Engineer: The target is a PemK family transcriptional regulator, with the sequence MRRGEVWWANLPAPMGKRPVVLLSRDEAYPIRSAITVAEVTTRVRGIPVEVPLGPEDGLPKKCVVNLDTIATIRKELLIERIALLRREKIEQINNSIKFALALP

The starting minibinder is NKVNMTPEQLRMLLNFAQWDANDALDDGDFVGAARFLVKYRSEFENIKEGGEYYLKALQEFYKELVKRYGDDFKKTFEEVDAQ

Structure prediction before any mutation:
Amino acid sequence: MRRGEVWWANLPAPMGKRPVVLLSRDEAYPIRSAITVAEVTTRVRGIPVEVPLGPEDGLPKKCVVNLDTIATIRKELLIERIALLRREKIEQINNSIKFALALP
Amino acid sequence: NKVNMTPEQLRMLLNFAQWDANDALDDGDFVGAARFLVKYRSEFENIKEGGEYYLKALQEFYKELVKRYGDDFKKTFEEVDAQ
């Protein structure tokens, strides 16, 4: 596990089964029981907190990661790795996190 | 003709069913969620071997959705399924 990976997760109700993007720093995964993620959804609103993902990123279809859905979940809820995002996408995600959290 | 799928492929198909339905339900789109459930049920019915376990898993997922969203979702599903 490392930052920028996309995983299938069984999120707690009401969210349920969906892909997530790992956002915690790389050092957290071997030692922390809980990690920070953002949800991946096929429902596109076209807003700055969304970063497009698709087959070019290793996703099975067109979708977005939504940085308004940042959550901390138990690591055991992660089921299976889908992909590792390229540096360019990780940079877009970083910018959308700044927007979502009102960071400079 | 029915289709062969590996256990891994069948598991992924169930993941897609749950993802698509959960995304629709996030916005209250009961018709969309119901259409996905019917679509994926049909895909599992078209599996040559091994589809029965996943049909049961999809039915259990449907029961959970009815429990959470109530009779309005159940009625919507029944109308979509009847088409």

Analyst: Every structure and binding effect discussed here is computed rather than measured.

Engineer: Tell me what N22L in the binder does to affinity for the target.

Analyst: It lowers predicted affinity, so the starting design remains the incumbent. Binder N22, on helix 1, hydrogen-bonds to the backbone of target K17. The variant has no reliable pose, but leucine's side chain cannot make that bond, which may explain the loss.

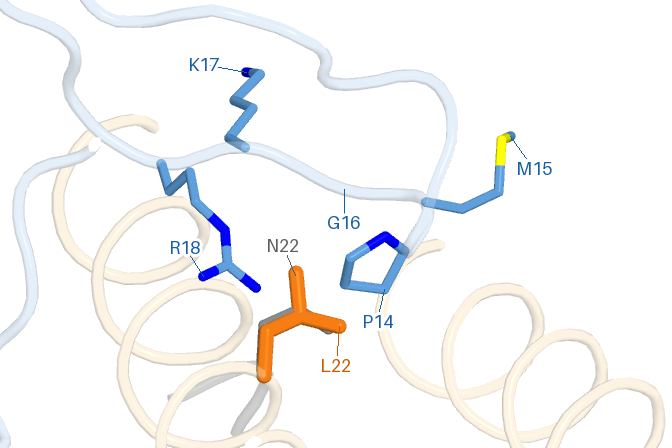
N22L, with the old side chain gray, the new one orange, and target residues P14 through R18 blue. In every panel, a dashed line is a polar contact in that particular model; the description keeps to bonds found in a majority of the models.

Engineer: Which direction does affinity move with F16D+N22E+R68A?

Analyst: Downward, in the prediction. In the incumbent, F16 on helix 1 rests against target W8 and P60, while R68 on helix 3 lies against target A13 and P14 and bonds to the P14 backbone. Both are shortened as N22 becomes an acid. With no dependable pose, I can't divide the blame.

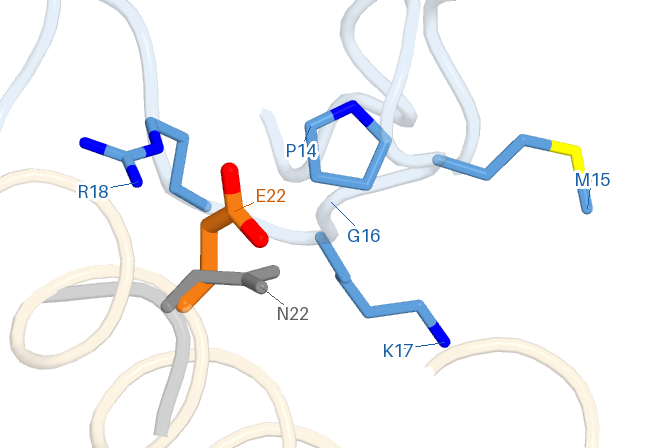
N22E beside target P14 through R18.

Engineer: Does W19F+N22L+R68Q compromise binding relative to the incumbent?

Analyst: Yes, predicted binding suffers greatly. Binder W19, on helix 1, nestles among target W8, R18, P19, V40, T42, P60, K61 and C63, and hydrogen-bonds to the V40 backbone. Phenylalanine is smaller and lacks the ring NH. That may compound the cost of N22L, although R68 also changes and the new contacts are uncertain.

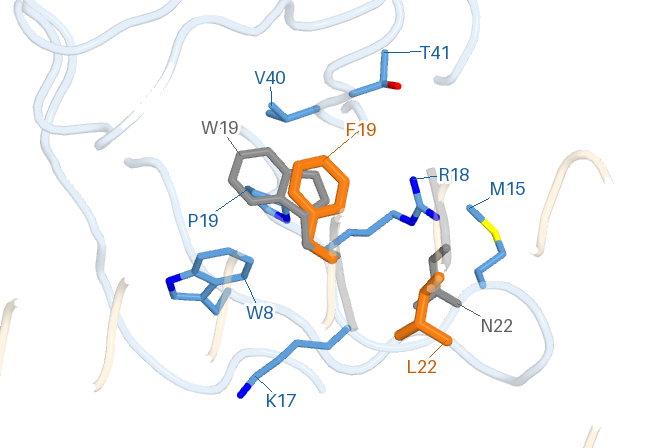
W19F and N22L near target W8, K17, P19 and V40.

Engineer: Can you tell me whether N15M+D23R+D27Y improves affinity?

Analyst: No, computed affinity drops. Along helix 1, N15 contacts target W8 and hydrogen-bonds to K17. Binder D23 pairs with target R18 and bonds to T41 and T42, while binder D27 pairs with target R43. No clear pose emerges, but removing both acids and adding a positive charge near those arginines is plausibly unfavorable.

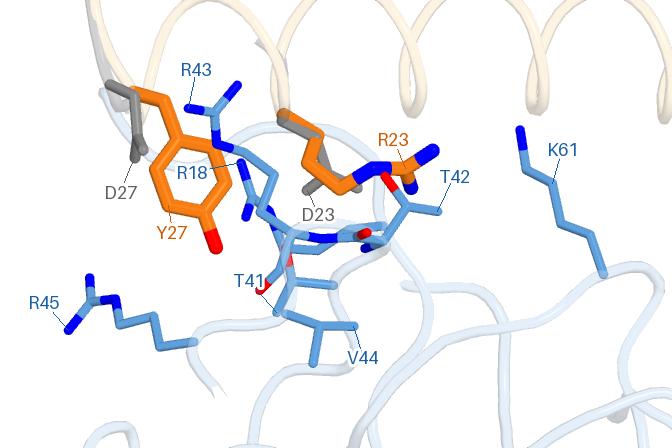
D23R and D27Y laid onto the earlier design's pose, near target R18, T42 and R43.

Engineer: What is the expected binding outcome of Q18Y+W19L+N22Q?

Analyst: Probably greatly diminished binding. Binder Q18, on helix 1, lies against target K17 and becomes bulkier here. Leucine lacks W19's broad ring and hydrogen-bond donor, and glutamine pushes the amide at 22 farther out. Any of these could matter, since the variant can't be placed reliably.

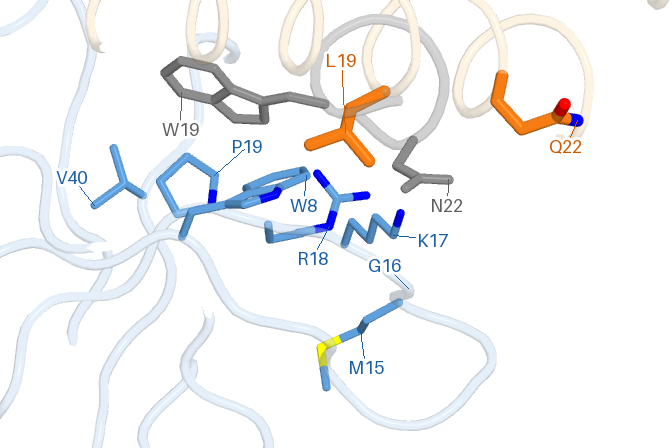
W19L and N22Q near target W8, K17, P19 and V40.

Engineer: Tell me what R11K does to affinity.

Analyst: It leaves predicted affinity about the same, and the incumbent stays. Binder R11, on helix 1, forms a salt bridge with target E80, and lysine preserves it. Either positive side chain seems to serve.

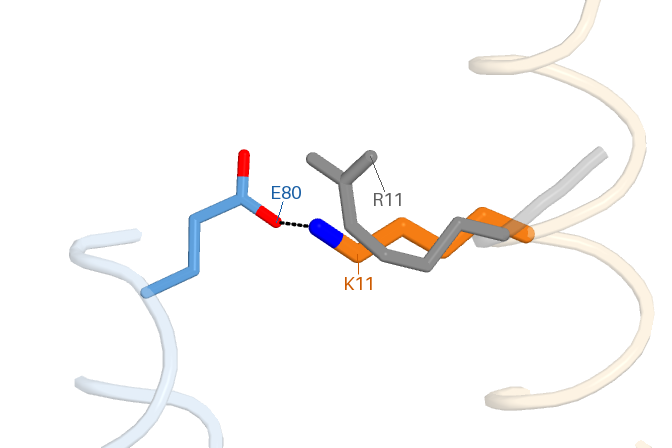
R11K beside target E80.

Engineer: Which way does affinity move with D23T?

Analyst: It stays about level in the model, so D23 is retained. Threonine gives up the salt bridge to target R18 and the hydrogen bonds to T41 and T42, resting against R43 instead. Meanwhile, binder N15 gains packing against target K17, and binder W19 against target T41. Those gains may offset the losses.

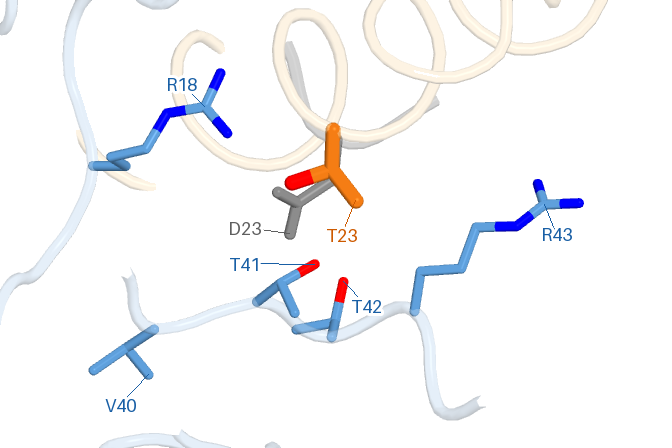
D23T among target R18, T41, T42 and R43.

Engineer: Does Q18F+D23E+R68L compromise binding?

Analyst: Yes, it is predicted to. Glutamate keeps the charge facing target R18 but adds length, phenylalanine replaces an amide beside target K17, and leucine cannot reproduce R68's bond to the target backbone. Without a trustworthy pose, the cause remains open.

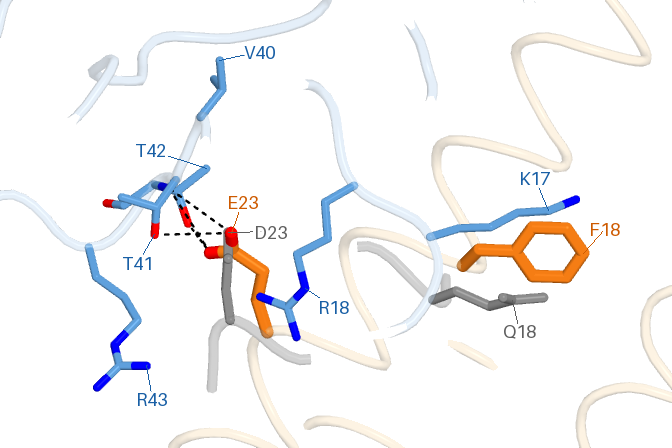
D23E and Q18F near target K17, R18, T41 and T42.

Engineer: Does Y69W improve affinity?

Analyst: No, modelled affinity drops. Binder Y69, on helix 3, only grazes target P14, and the tryptophan variant has no settled placement. That marginal contact doesn't explain the result.

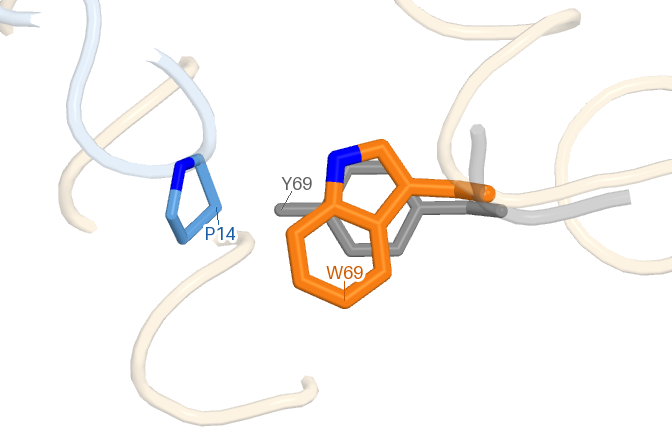
Y69W beside target P14.

Engineer: What outcome is expected for N22T+R68K?

Analyst: Probably much weaker binding. Both original residues hydrogen-bond to the target backbone, N22 at K17 and R68 at P14. The substitutions preserve polarity and charge but alter reach and shape. Geometry may therefore matter, though the pose is uncertain and neither change is isolated.

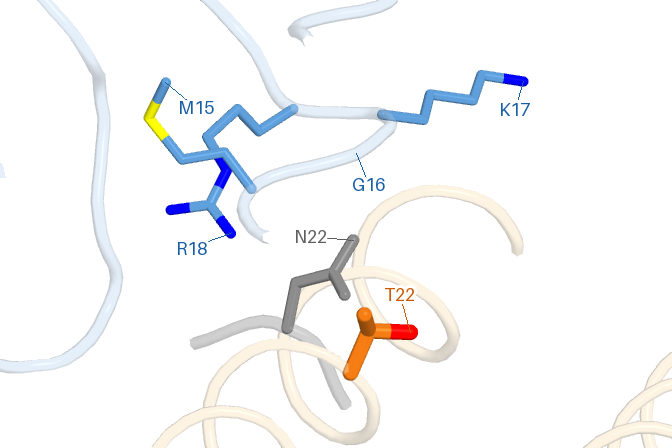
N22T beside target M15 through R18.

Engineer: Tell me what R11Y+D23E+D27S does to affinity.

Analyst: It lowers predicted affinity sharply. Tyrosine and serine remove the charges that pair with target E80 and R43, and the longer acid at 23 may fit poorly beside target T41 and T42. That is inference from the incumbent, as this design has no convincing pose.

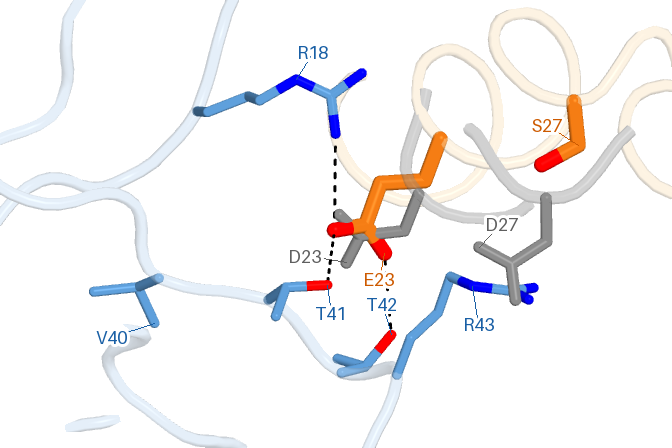
D23E and D27S near target R18, T41, T42 and R43.

Engineer: Which direction does affinity move with W19F+N22L+R68E?

Analyst: Far downward, by prediction, as with the version carrying R68Q. Neither has a dependable pose. Both remove the side chains that bond to the backbone of target V40 and K17, suggesting a shared cause, though both also lose R68.

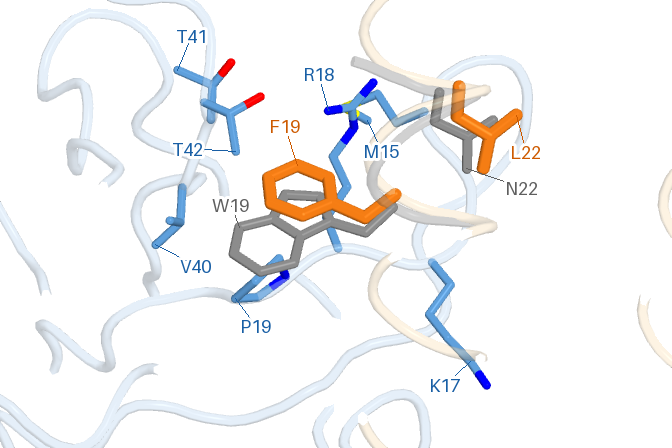
W19F and N22L near target K17, P19, V40 and T42.

Engineer: Does W19M+N22L compromise binding?

Analyst: Yes, computed binding weakens. Methionine is hydrophobic but offers neither tryptophan's flat face nor its bond to target V40. The pose is unresolved, and N22L is unfavorable alone, so methionine's share is unclear.

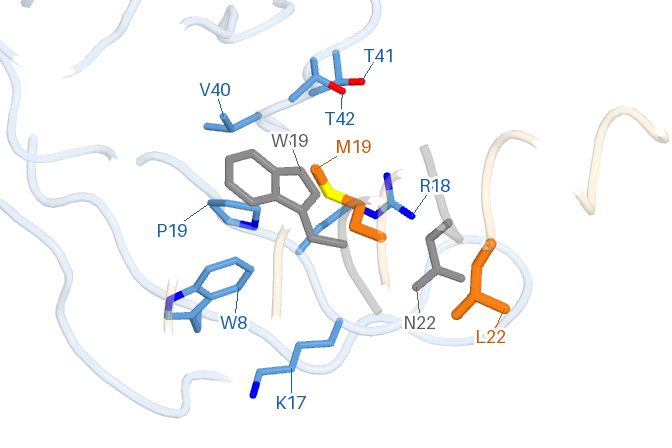
W19M and N22L near target W8, K17, P19 and V40.

Engineer: Can you say whether E8Y+N15W+D23T improves affinity?

Analyst: No, predicted affinity drops. Binder E8, on helix 1, sits near the like-charged target E80, and tyrosine removes that charge. Tryptophan replaces N15's small amide beside target W8 and K17. Since D23T alone is about neutral, suspicion falls on the new aromatics, but there is no reliable pose to confirm it.

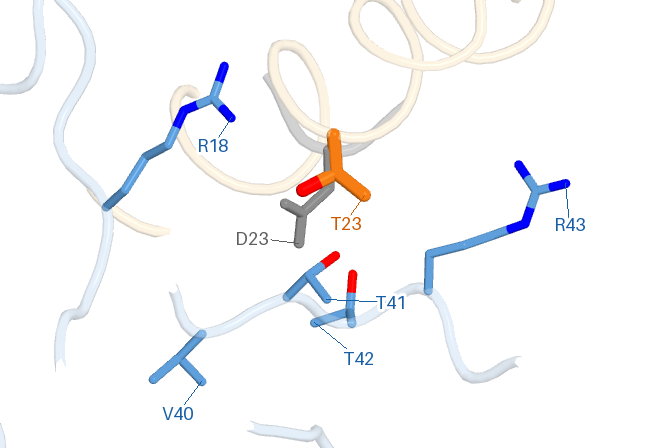
D23T beside target R18 and V40 through R43.

Engineer: What is the expected outcome of M12Y?

Analyst: Probably diminished binding. Binder M12, on helix 1, leans against target W8. Tyrosine's particular shape or its hydroxyl may suit that spot poorly, but its contacts can't be assigned with confidence.

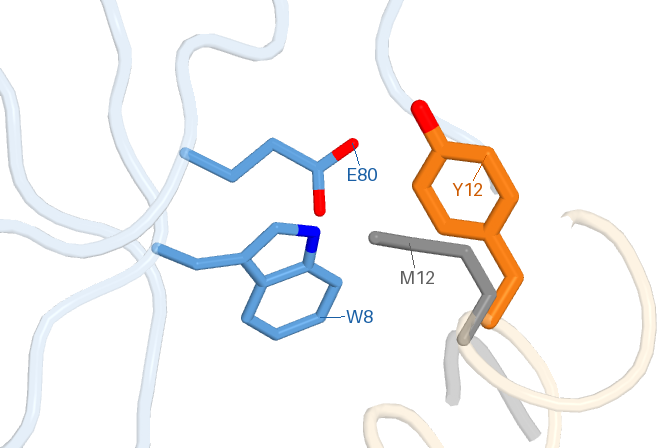
M12Y near target W8 and E80.

Engineer: Tell me what F16E does to affinity.

Analyst: It raises predicted affinity greatly, and this design becomes the incumbent. Glutamate loses phenylalanine's contact with target W8, still lies against P60, and adds a salt bridge to K61. Binder Y40, on helix 2, gains a hydrogen bond to that same lysine, and binder W19 gains contact with target T41. An acid long enough to lie along the proline and reach the lysine seems to suit this loop.

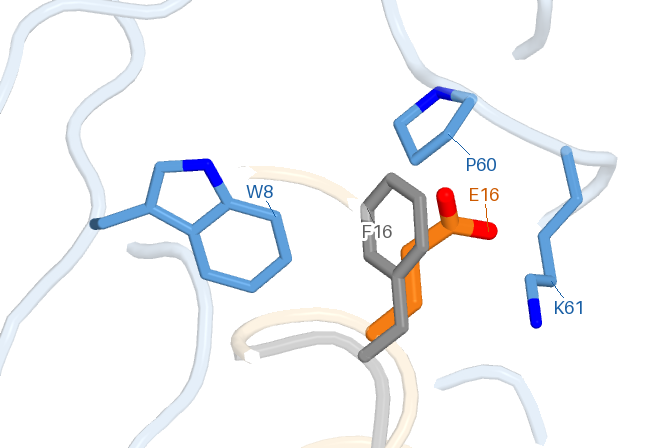
F16E among target W8, P60 and K61.

Engineer: With F16E carried forward, which direction does affinity move with N15Y+D23V+R68L?

Analyst: Upward, in the prediction, making this the incumbent. Y15 loses asparagine's hydrogen bond but lies against both target W8 and K17, and binder Q18 now bonds to K17. V23 only brushes target R18 and T41 through R43, while L68 skims A13 and P14, giving up arginine's closer packing against P14.

The salt bridges from binder E16 to target K61 and from binder D29 to target R43 also disappear, along with D23's polar contacts and Y40's bond. Tyrosine's packing may outweigh these losses, but no substitution can be credited alone.

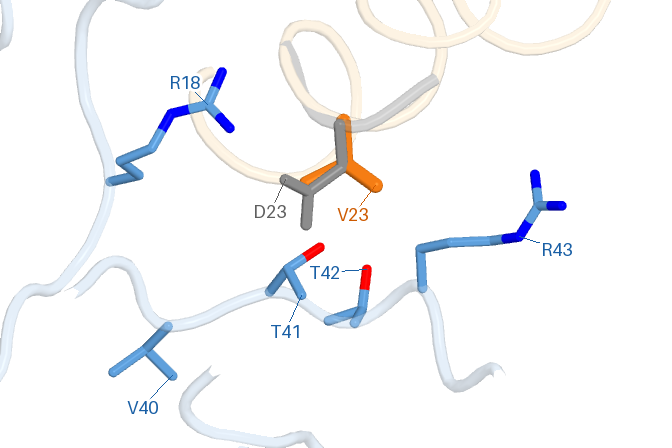
D23V beside target R18, T41, T42 and R43.

Engineer: Does R11Y+Y69N compromise binding relative to that incumbent?

Analyst: Yes, severely, according to the model. Tyrosine cannot keep R11's salt bridge to target E80, and asparagine removes the ring that grazes target P14. The pose is uncertain. Both designs containing R11Y fall steeply, which suggests the charge matters, though neither isolates it.

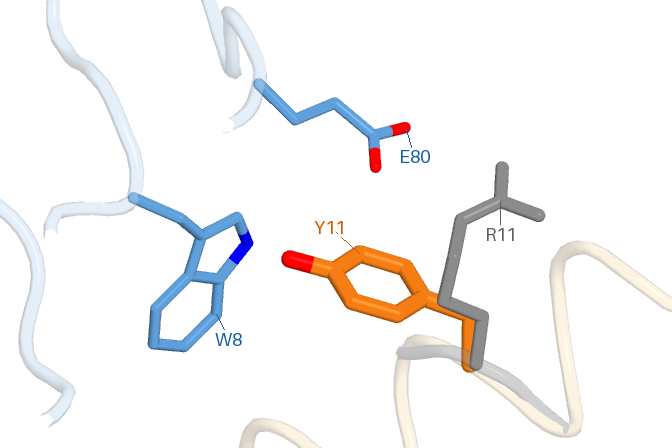
R11Y laid onto the earlier design's pose, near target W8 and E80.

Engineer: Does E8K+M12W improve affinity?

Analyst: Yes, predicted affinity improves, and both substitutions are kept. K8 makes only glancing contact with target E80 but removes a likely repulsion. W12 keeps methionine's contact with target W8, extends to E80 and I82, and hydrogen-bonds to E80. Given the loss with M12Y in the starting design, an aromatic ring alone seems insufficient. Tryptophan's reach, the charge reversal or both may be responsible.

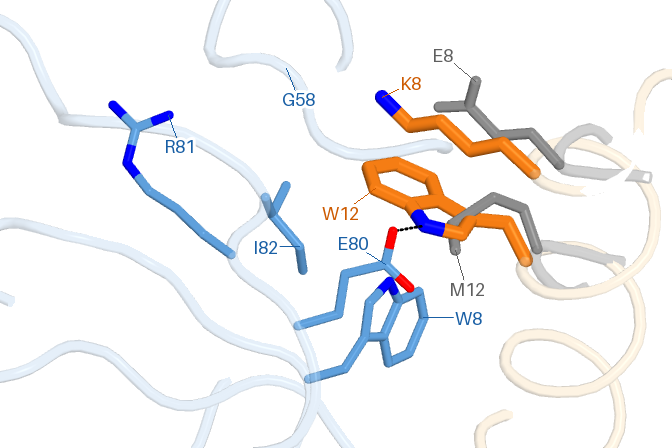
M12W and E8K near target W8, E80 and I82.

Engineer: Which design is best overall?

Analyst: The one carrying E8K+M12W+N15Y+F16E+D23V+R68L. It has a confidently modelled interface and is predicted to bind far better than the start. Its sequence is NKVNMTPKQLRWLLYEAQWDANVALDDGDFVGAARFLVKYRSEFENIKEGGEYYLKALQEFYKELVKLYGDDFKKTFEEVDAQ

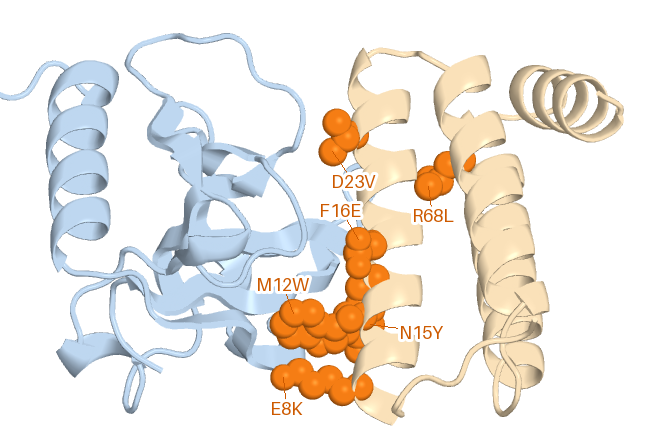
The whole final complex, with the target pale blue, the binder pale orange, and side chains that differ from the start as orange spheres.

Engineer: What does this target want from a binder?

Analyst: The predictions favor an interface carried by helix 1, with W19 in the site around target P19, V40 and P60, and N22 bonding to the backbone of target M15 and K17. Around target W8 they favor tryptophan at 12 and tyrosine at 15, though each gains only alongside other substitutions.

They also favor complementary charge: arginine or lysine at 11 for target E80, perhaps no acid at 8, and binder D20, D26 and D27 facing target K61, R18 and R43, respectively. Glutamate at 16 gives the clearest individual gain, although in the best design it keeps its contact with target P60 without the salt bridge. Position 23 accepts threonine or, in combination, valine.

The changes to avoid, on these predictions, are N22L, M12Y and Y69W, each unfavorable alone, and combinations that replace W19 or N22 or remove the charge at 11 or 27.